Client: The target is 6,7-dimethyl-8-ribityllumazine synthase from Pseudomonadota: MKKITVDLNGKDLRIGIVLSRFNSNIGEGLLKACVDQLHKLGVADDDITLATVPGALEAPAILLQMADSEQFDGLIALGAVIRGETYHFEVVSNESARGISDVQLSTGIPIANAILTTENDEQAEARVAVKGAEAADVVVEMINLLKQL

My starting antibody Fv is: VH: QVQLQESGPGLVKPSETLSLTCTVSGYSISSGGRWGWIRQPPGKGLEWIGSIFGGVITWYNPSLKTRVTISVDTSKNQFSLKLSSVTAADTAVYYCARIGYLETSDGRSSSNAFDIWGQGTMVTVSS VL: QSALTQPPSASGSPGQSVTISCTGTSSNNLGEFPVSWYQQHPGKAPKLMIYEDSNRPSGVPDRFSGSKSGNTASLTVSGLQAEDEADYYCSSLDDDFNRVFGGGTKLTVL

Structure prediction before any mutation:
């Protein structure tokens, strides 16, 4: 059985990041953790491009434009959707994730989705460091995996 | 009610490490949140030194970042500042502060402002 | 690091209104980041007066108001009182989400 080994070498990879500004305290932490991890994996700061959007519903549109630009090897979505009192939480959470999945599958570009969907601020805060760094690992691994197929 | 109190030596020799502690009462640091250090040289303006979020994620002022470490000790409900290789230019009043969760008029939770400050502690760097 | 530009001083008579400006640089675009304002009396710690451009914390009088247009934020103090004499600092974020302060404005009540 041939096994493709995990490759976390980020050298020369061009990464696009879309950050949702809604719940900006969580997003700022996710971004810091993500960028720090990308640097540890060898991604040069000049090879990282950041765009911000008002909220999670706007992320798929910008991810699609980034994918269609062919300037990036992989993309990352960061942000948080935290439950309020209305059905709005479910609509935003589901449609954002569906849109991002649609962009990834239709364009073939790997997208790490780290837009958190949690019941409260405390749950989001507890996950920021881990999920931010994980997004960097995922996108680099997926880029390198695709190169080997 | 939440209170912050700075503590540490008021005099530090050049080239040594300035070390300060902020003791938090009325709020558990282990509950999360964002905590910062700000300094003010005599007669001058405020300068942000750095912040820590979730006990592990740090932001440091680029002009200081090679010399700064901020950390949390949840068992003592404290967070700390270390500034290495100090010079006379590091003489200042040092404040600790909380970046709190504040509700905006449109119902969002915001955490971008220092809502609670310590009293400040004067640190002099002198031979 | 001169991140945000404020006038060094401002003045007004009791009962008047005074506006203090805070202007960003190319690396500190105030249109993209929230602005906060702090009041500092001599020998005291700063006190938060305005957050998220225009919101007042509990206990801050409504004669303190904040606004932001483009790359300029403003703090307006109406109905000036003697206790408003203090230093005022604006603060925001840069493109790397580092926090920055303006140089401060000394408000004198005549």
């Amino acid at each position: 059985m041939k096994k493709i080994t995990v490759d976390l070498n980020g050298k020369d990879l061009r990464i696009g990041i879309v950050l949702s500004r809604f719940n900006s305290n969580i997003g700022e932490g996710l971004l810091k953790a993500c960028v720090d991890q990308l640097h540890k994996l060898g991604v040069a700061d000049d090879d990282i491009t950041l765009a911000t959007v008002p909220g999670a519903l706007e992320a798929p549109a910008i991810l699609l434009q980034m994918a269609d630009s062919e300037q990036f090897d992989g993309l990352i979505a960061l942000g948080a959707v935290i439950r309020g009192e209305t059905y709005h939480f479910e609509v935003v959470s589901n449609e954002s994730a569906r849109g991002i999945s649609d962009v990834q599958l239709s364009t073939g570009i790997p997208i790490a989705n780290a837009i958190l969907t949690t019941e409260n601020d405390e749950q989001a805060e507890a996950r920021v460091a881990v999920k931010g760094a994980e997004a960097a690992d995922v996108v680099v691994e997926m880029i390198n995996l695709l190169k080997q197929l | 009610q939440v209170q912050l109190q700075e503590s540490g030596p008021g005099l530090v020799k050049p080239s040594e490490t300035l070390s300060l502690t902020c003791t938090v009462s009325g709020y558990s640091i282990s509950s999360g949140g964002r905590w910062g250090w700000i300094r003010q040289p005599p007669g001058k303006g405020l300068e942000w030194i750095g912040s820590i979020f979730g006990g592990v994620i740090t932001w440091y002022n680029p002009s200081l970042k090679t010399r700064v470490t901020i950390s949390v000790d949840t068992s003592k409900n404290q967070f700390s500042l270390k500034l290495s290789s100090v010079t006379a230019a590091d003489t200042a009043v040092y404040y600790c502060a909380r970046i709190g969760y504040l509700e905006t008029s449109d119902g969002r939770s915001s955490s971008n402002a220092f809502d609670i400050w310590g009293q400040g502690t004067m640190v002099t760097v002198s031979s | 690091q001169s991140a945000l530009t404020q006038p060094p001083s401002a003045s007004g008579s009791p009962g008047q209104s005074v506006t203090i400006s805070c202007t960003g640089t190319s690396s500190n675009n105030l249109g993209e980041f929230p602005v906060s304002w702090y009041q500092q009396h001599p020998g005291k710690a700063p006190k938060l007066m305005i957050y998220e451009d225009s919101n007042r914390p509990s206990g801050v009088p409504d004669r303190f108001s904040g606004s932001k247009s483009g790359n300029t934020a403003s703090l307006t103090v109406s109905g000036l009182q003697a206790e408003d004499e203090a230093d005022y600092y604006c603060s925001s974020l840069d493109d790397d989400f580092n926090r920055v302060f303006g140089g401060g404005t000394k408000l004198t009540v005549l």

Where do they meet?

Consultant: Mainly along the target's helical stretch from S24 to K32 and the helical patch of E125, V128 and A129, with strand residues L19 and L50 alongside. Numbering is sequential along each chain, and residues without VH or VL belong to the target. Every structure, gain and loss here is a computational estimate, not a measurement.

Client: How would you characterise the impact of VH S111T with VL L93I?

Consultant: The bound state is predicted to be destabilised. VH S111, in CDR-H3, rests against N25, and VL L93, in CDR-L3, grazes E28. Both replacements branch near the backbone and may crowd the site, but no reliable pose emerges to confirm that.

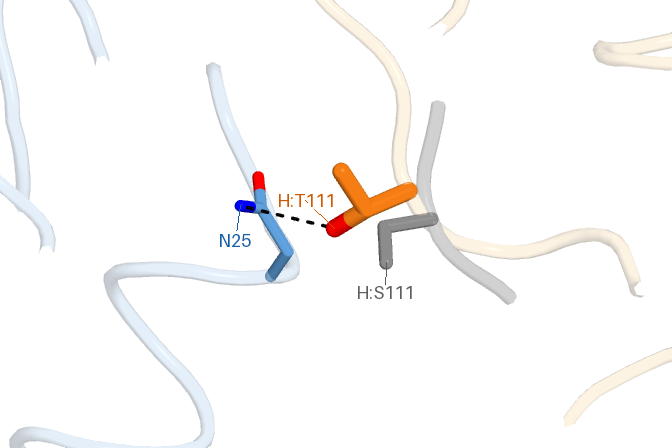
VH S111T beside N25, with the old side chain gray, the new one orange and target residues blue. Here and below, any dashes link polar atoms that lie close in one sampled model; some don't hold up in repeat predictions, and the text doesn't count them.

Client: Is VH G33L/T58A a stronger binder?

Consultant: No, it is predicted to be weaker. VH G33, in CDR-H1, skims E125, where leucine would put a greasy group near a charge. VH T58 hydrogen-bonds to K32 through its backbone, which alanine could also do. The new arrangement is uncertain.

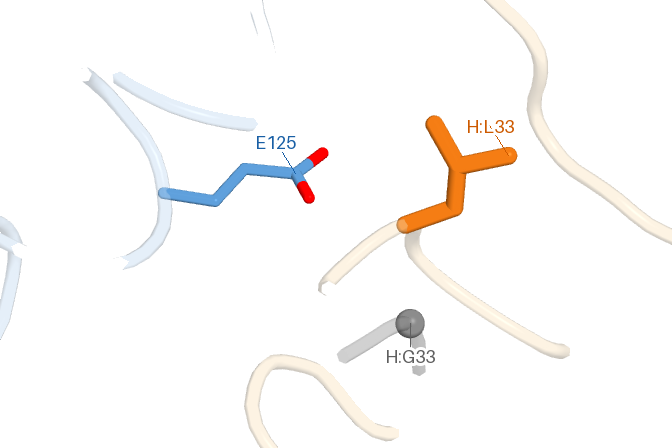
VH G33L near E125.

Client: In the model, does VH S111F with VL E32S tighten or loosen the complex?

Consultant: It loosens the modelled complex, leaving the pose unresolved. Phenylalanine may be too bulky beside polar N25, though VL E32, which brushes T52 from CDR-L1, also changes.

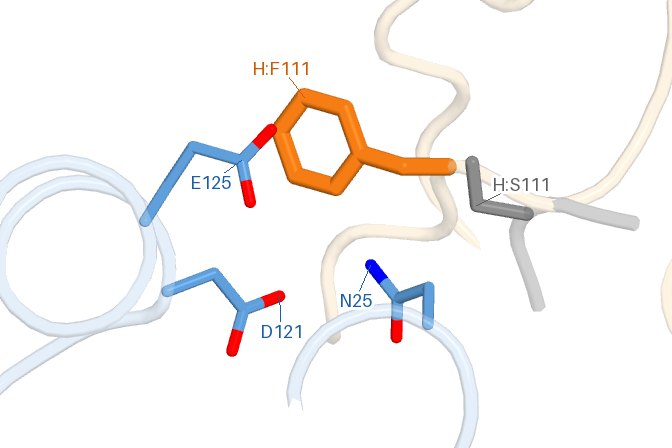
VH S111F with N25, D121 and E125.

Client: What does VH G33S/S109N do to the bound state?

Consultant: It stabilises it in the prediction, making this candidate the incumbent. VH position 33 gives up its faint touch on E125, while VH position 109, in CDR-H3, trades a light contact with N25 for one with D121. Such small differences don't explain the gain.

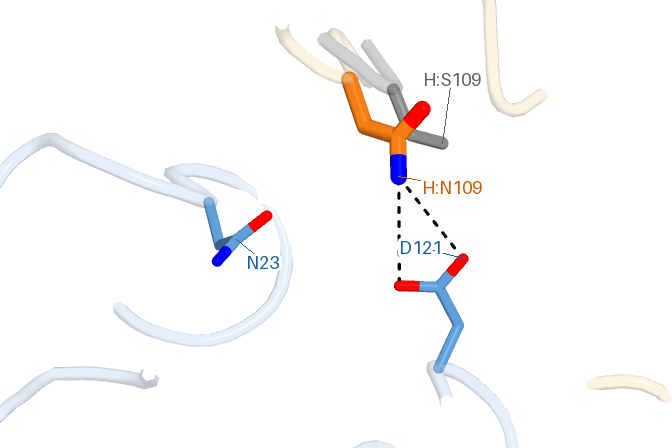
VH S109N with N23 and D121.

Client: Does VH S31F/V56A/I57R with VL F97L bind more strongly?

Consultant: No, far more weakly by prediction, with no dependable pose. VH S31 and VH V56 only graze the target, but VH I57, in CDR-H2, lies across G29, K32, V128 and A129, and VL F97 covers E28, L31 and L50. Arginine plausibly suits the nonpolar VH I57 seat poorly, especially beside positive K32.

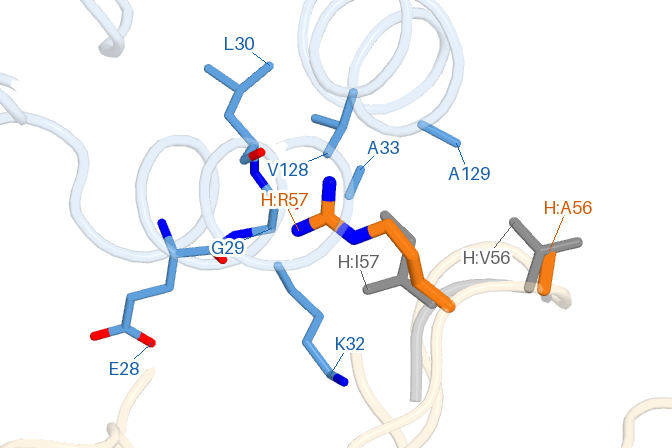
VH I57R/V56A, laid onto the earlier pose, near G29, K32, V128 and A129.

Client: Tighter or looser with VH R34F/F53L/Y101L/S111N?

Consultant: The computed complex is much looser and cannot be placed reliably. VH R34 forms a salt bridge with E28 and hydrogen-bonds to the N25 backbone, while VH Y101 bonds to N25 and E125. Nonpolar replacements can do neither job. VH F53's packing on G29, E125 and V128 and VH S111's on N25 are also at stake.

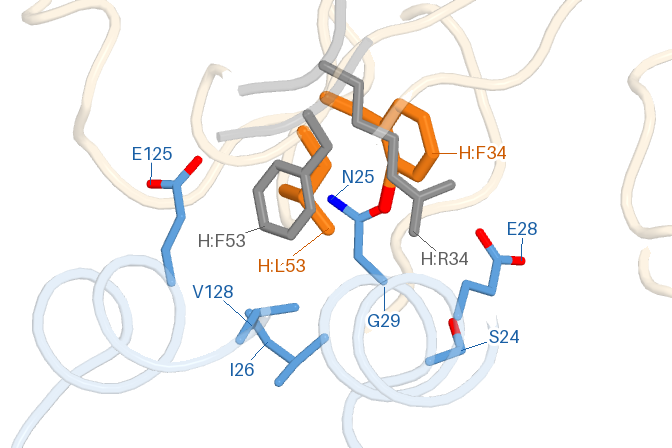
VH F53L/R34F with N25, E28, G29, E125 and V128.

Client: How does VH F53L/G100S/N109S/S111V affect the bound state?

Consultant: The model has it destabilised, with an uncertain pose. Leucine may cover G29 and V128 less well than the VH F53 ring, and valine removes a hydroxyl beside N25. VH G100 has no steady contact, and VH N109S undoes an accepted change, so the cause stays open.

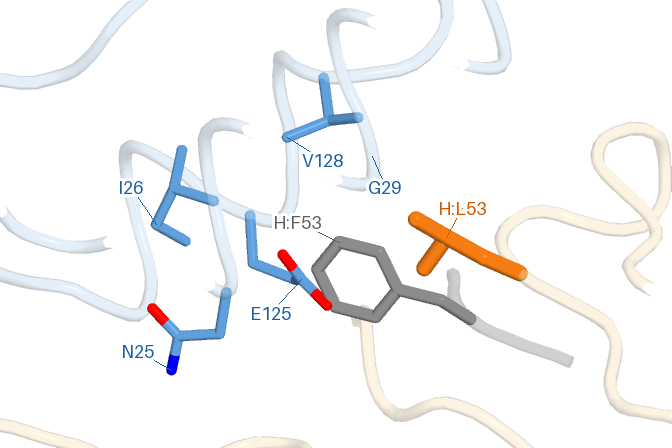
VH F53L with I26, G29, E125 and V128.

Client: Is VH I57G with VL F97L any stronger?

Consultant: No, predicted binding is far weaker. Glycine removes the side chain spanning the two helices, and leucine shrinks the group lying on L31 and L50. Lost packing is plausible, but without a trustworthy pose or separate changes I cannot apportion it.

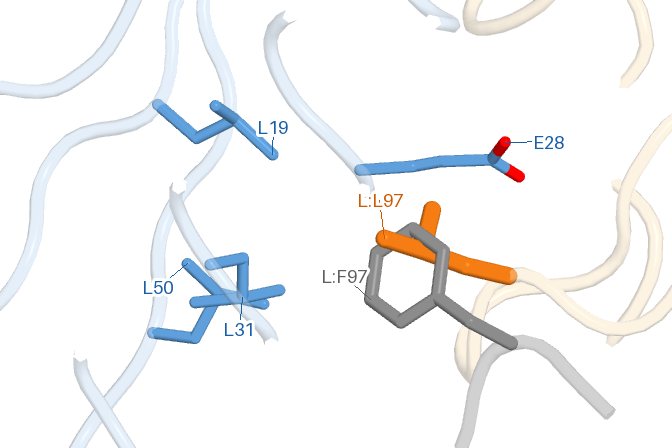
VL F97L with L19, E28, L31 and L50.

Client: Does VH F53G/Y101W/S111R with VL L93V tighten the complex?

Consultant: It loosens it in the model. VH R111 and VH R34 gain salt bridges to E125, but VH G53 loses the ring's packing, and VH W101 leans on D121 instead of bonding to N25 and E125. VL V93 leaves E28, VH R34 stops packing on it, and VH I57 leaves G29. The new charge pairs apparently cannot repay those losses.

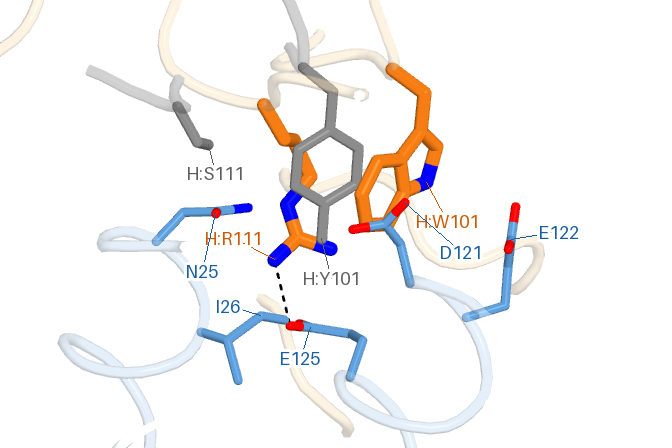
VH Y101W/S111R with N25, D121 and E125.

Client: What is the impact of VH I57A/T58K/N109D with VL F97L?

Consultant: The predicted bound state is greatly destabilised, and its geometry unclear. Both nonpolar contacts shrink, VH K58 brings positive charge near K32, and VH D109 brings negative charge near D121. Any of these could contribute.

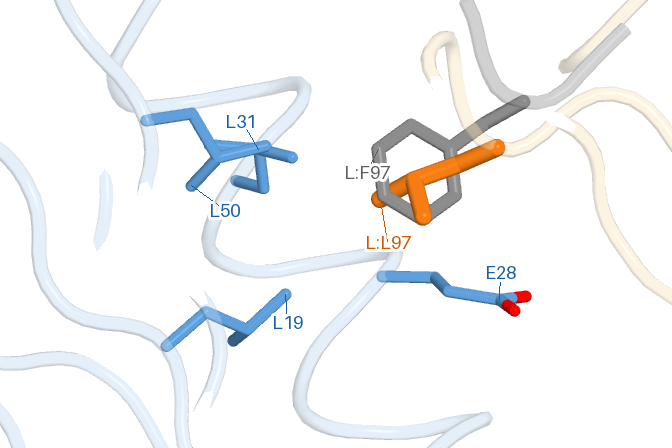
VL F97L beside L19, E28, L31 and L50.

Client: Is VH G32N/F53D/I57R/Y101F the stronger binder?

Consultant: No, it is expected to be much weaker, and no pose is convincing. Charges replace the nonpolar VH F53 and VH I57, with aspartate near acidic E125. VH F101 lacks tyrosine's bonding hydroxyl, and VH N32 adds bulk where glycine skims E125.

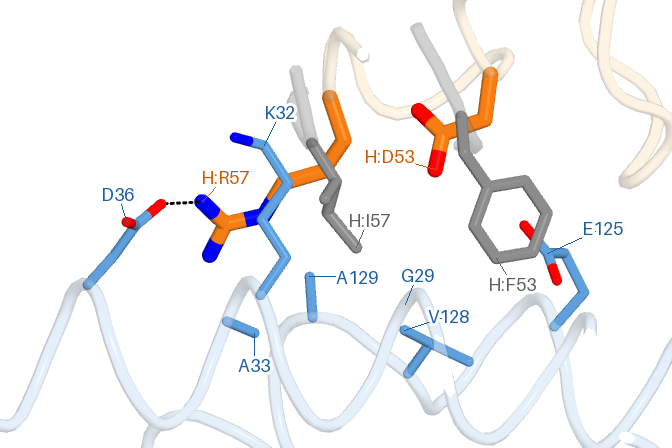
VH I57R/F53D with G29, K32, E125, V128 and A129.

Client: Does VH G54N/V56E with VL E32L/P34Y tighten or loosen things?

Consultant: It tightens the modelled complex and becomes the incumbent. VL L32 now packs on R21, VH N54 reaches lightly to E125 and A126, and VH E56 still grazes A129. VL Y34 has no steady contact. The pose shifts: VL R99 gains a salt bridge with E28, while VH I57 leaves V128 and VH Y101 leaves N25. The gain may reflect this overall reseating.

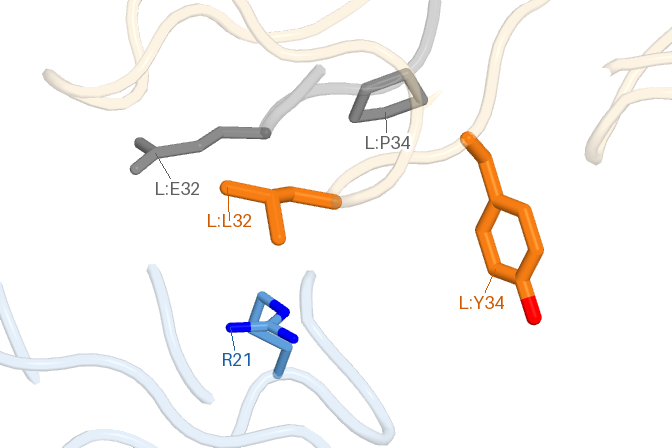
VL E32L/P34Y near R21.

Client: How would you describe VH Y101S/S111T with VL L93I/R99Y?

Consultant: As destabilising, by prediction. VH S101 loses the hydrogen bond to E125, VH T111 the one to N25, and VL Y99 the salt bridge to E28. VL I93 only brushes E28. VH I57 regains V128, but VH R34 releases the N25 backbone, so the polar network seems to unravel.

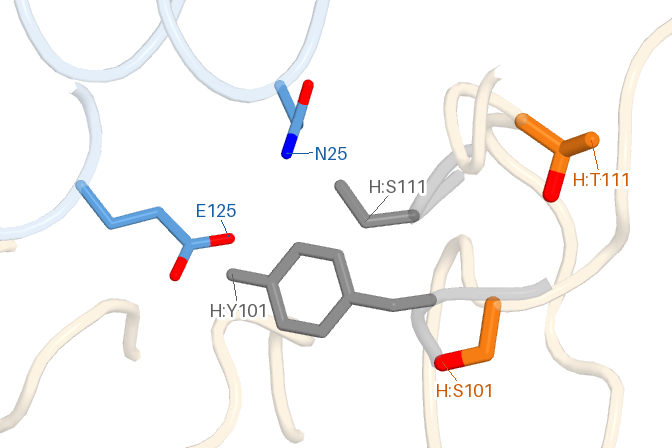
VH Y101S/S111T with N25 and E125.

Client: Is VL L93I/F97L a stronger binder?

Consultant: Yes, far stronger in the prediction, and it replaces the incumbent. VL I93 keeps packing on E28, and VL L97 keeps L31 while giving up L19 and L50. VL F33 now reaches L31, VL L32 packs on T52, and VH I57 regains V128, although the VL R99 salt bridge goes. The smaller side chain may let CDR-L1 settle closer. Both changes appear in earlier losing candidates, so their context evidently matters.

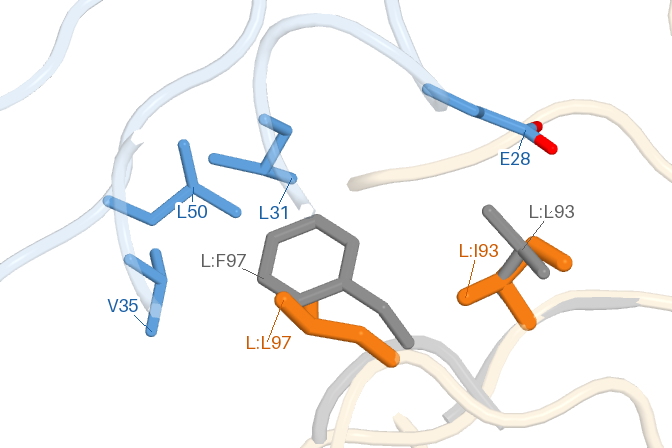
VL F97L/L93I, with the old binder laid onto the new pose, near E28, L31, V35 and L50.

Client: Which design is best overall?

Consultant: That one, carrying VH G33S/G54N/V56E/S109N and VL E32L/P34Y/L93I/F97L. It has a confidently modelled interface and is predicted to bind far better than the start: VH: QVQLQESGPGLVKPSETLSLTCTVSGYSISSGSRWGWIRQPPGKGLEWIGSIFNGEITWYNPSLKTRVTISVDTSKNQFSLKLSSVTAADTAVYYCARIGYLETSDGRNSSNAFDIWGQGTMVTVSS VL: QSALTQPPSASGSPGQSVTISCTGTSSNNLGLFYVSWYQQHPGKAPKLMIYEDSNRPSGVPDRFSGSKSGNTASLTVSGLQAEDEADYYCSSIDDDLNRVFGGGTKLTVL

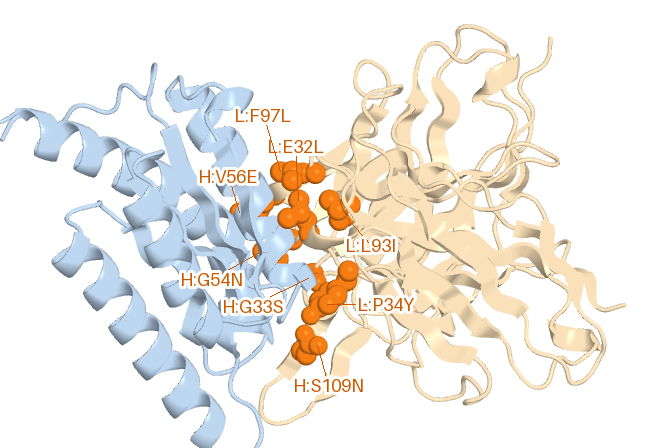
The final complex, target pale blue and binder pale orange, with changed side chains as orange spheres.

Client: So what does this target want?

Consultant: The predictions favor nonpolar cover on the helices: aromatic VH F53 over I26 and V128, aliphatic VH I57 over G29, V128 and A129, and VH W59 against G29 and K32. They favor polar partners nearby, with VH R34 and VH N112 holding E28, VH R108 pairing with D121, and CDR-H3 backbone bonding along N23 to N25. On the light chain, they favor VL L32 on T52, VL F33 and VL L97 on L31, and VL I93 on E28.

They disfavor candidates that shrink or charge VH F53 or VH I57, or replace VH R34, VH Y101 or VH S111. Since every change comes with others, these warnings apply to combinations, and no single change's effect is established.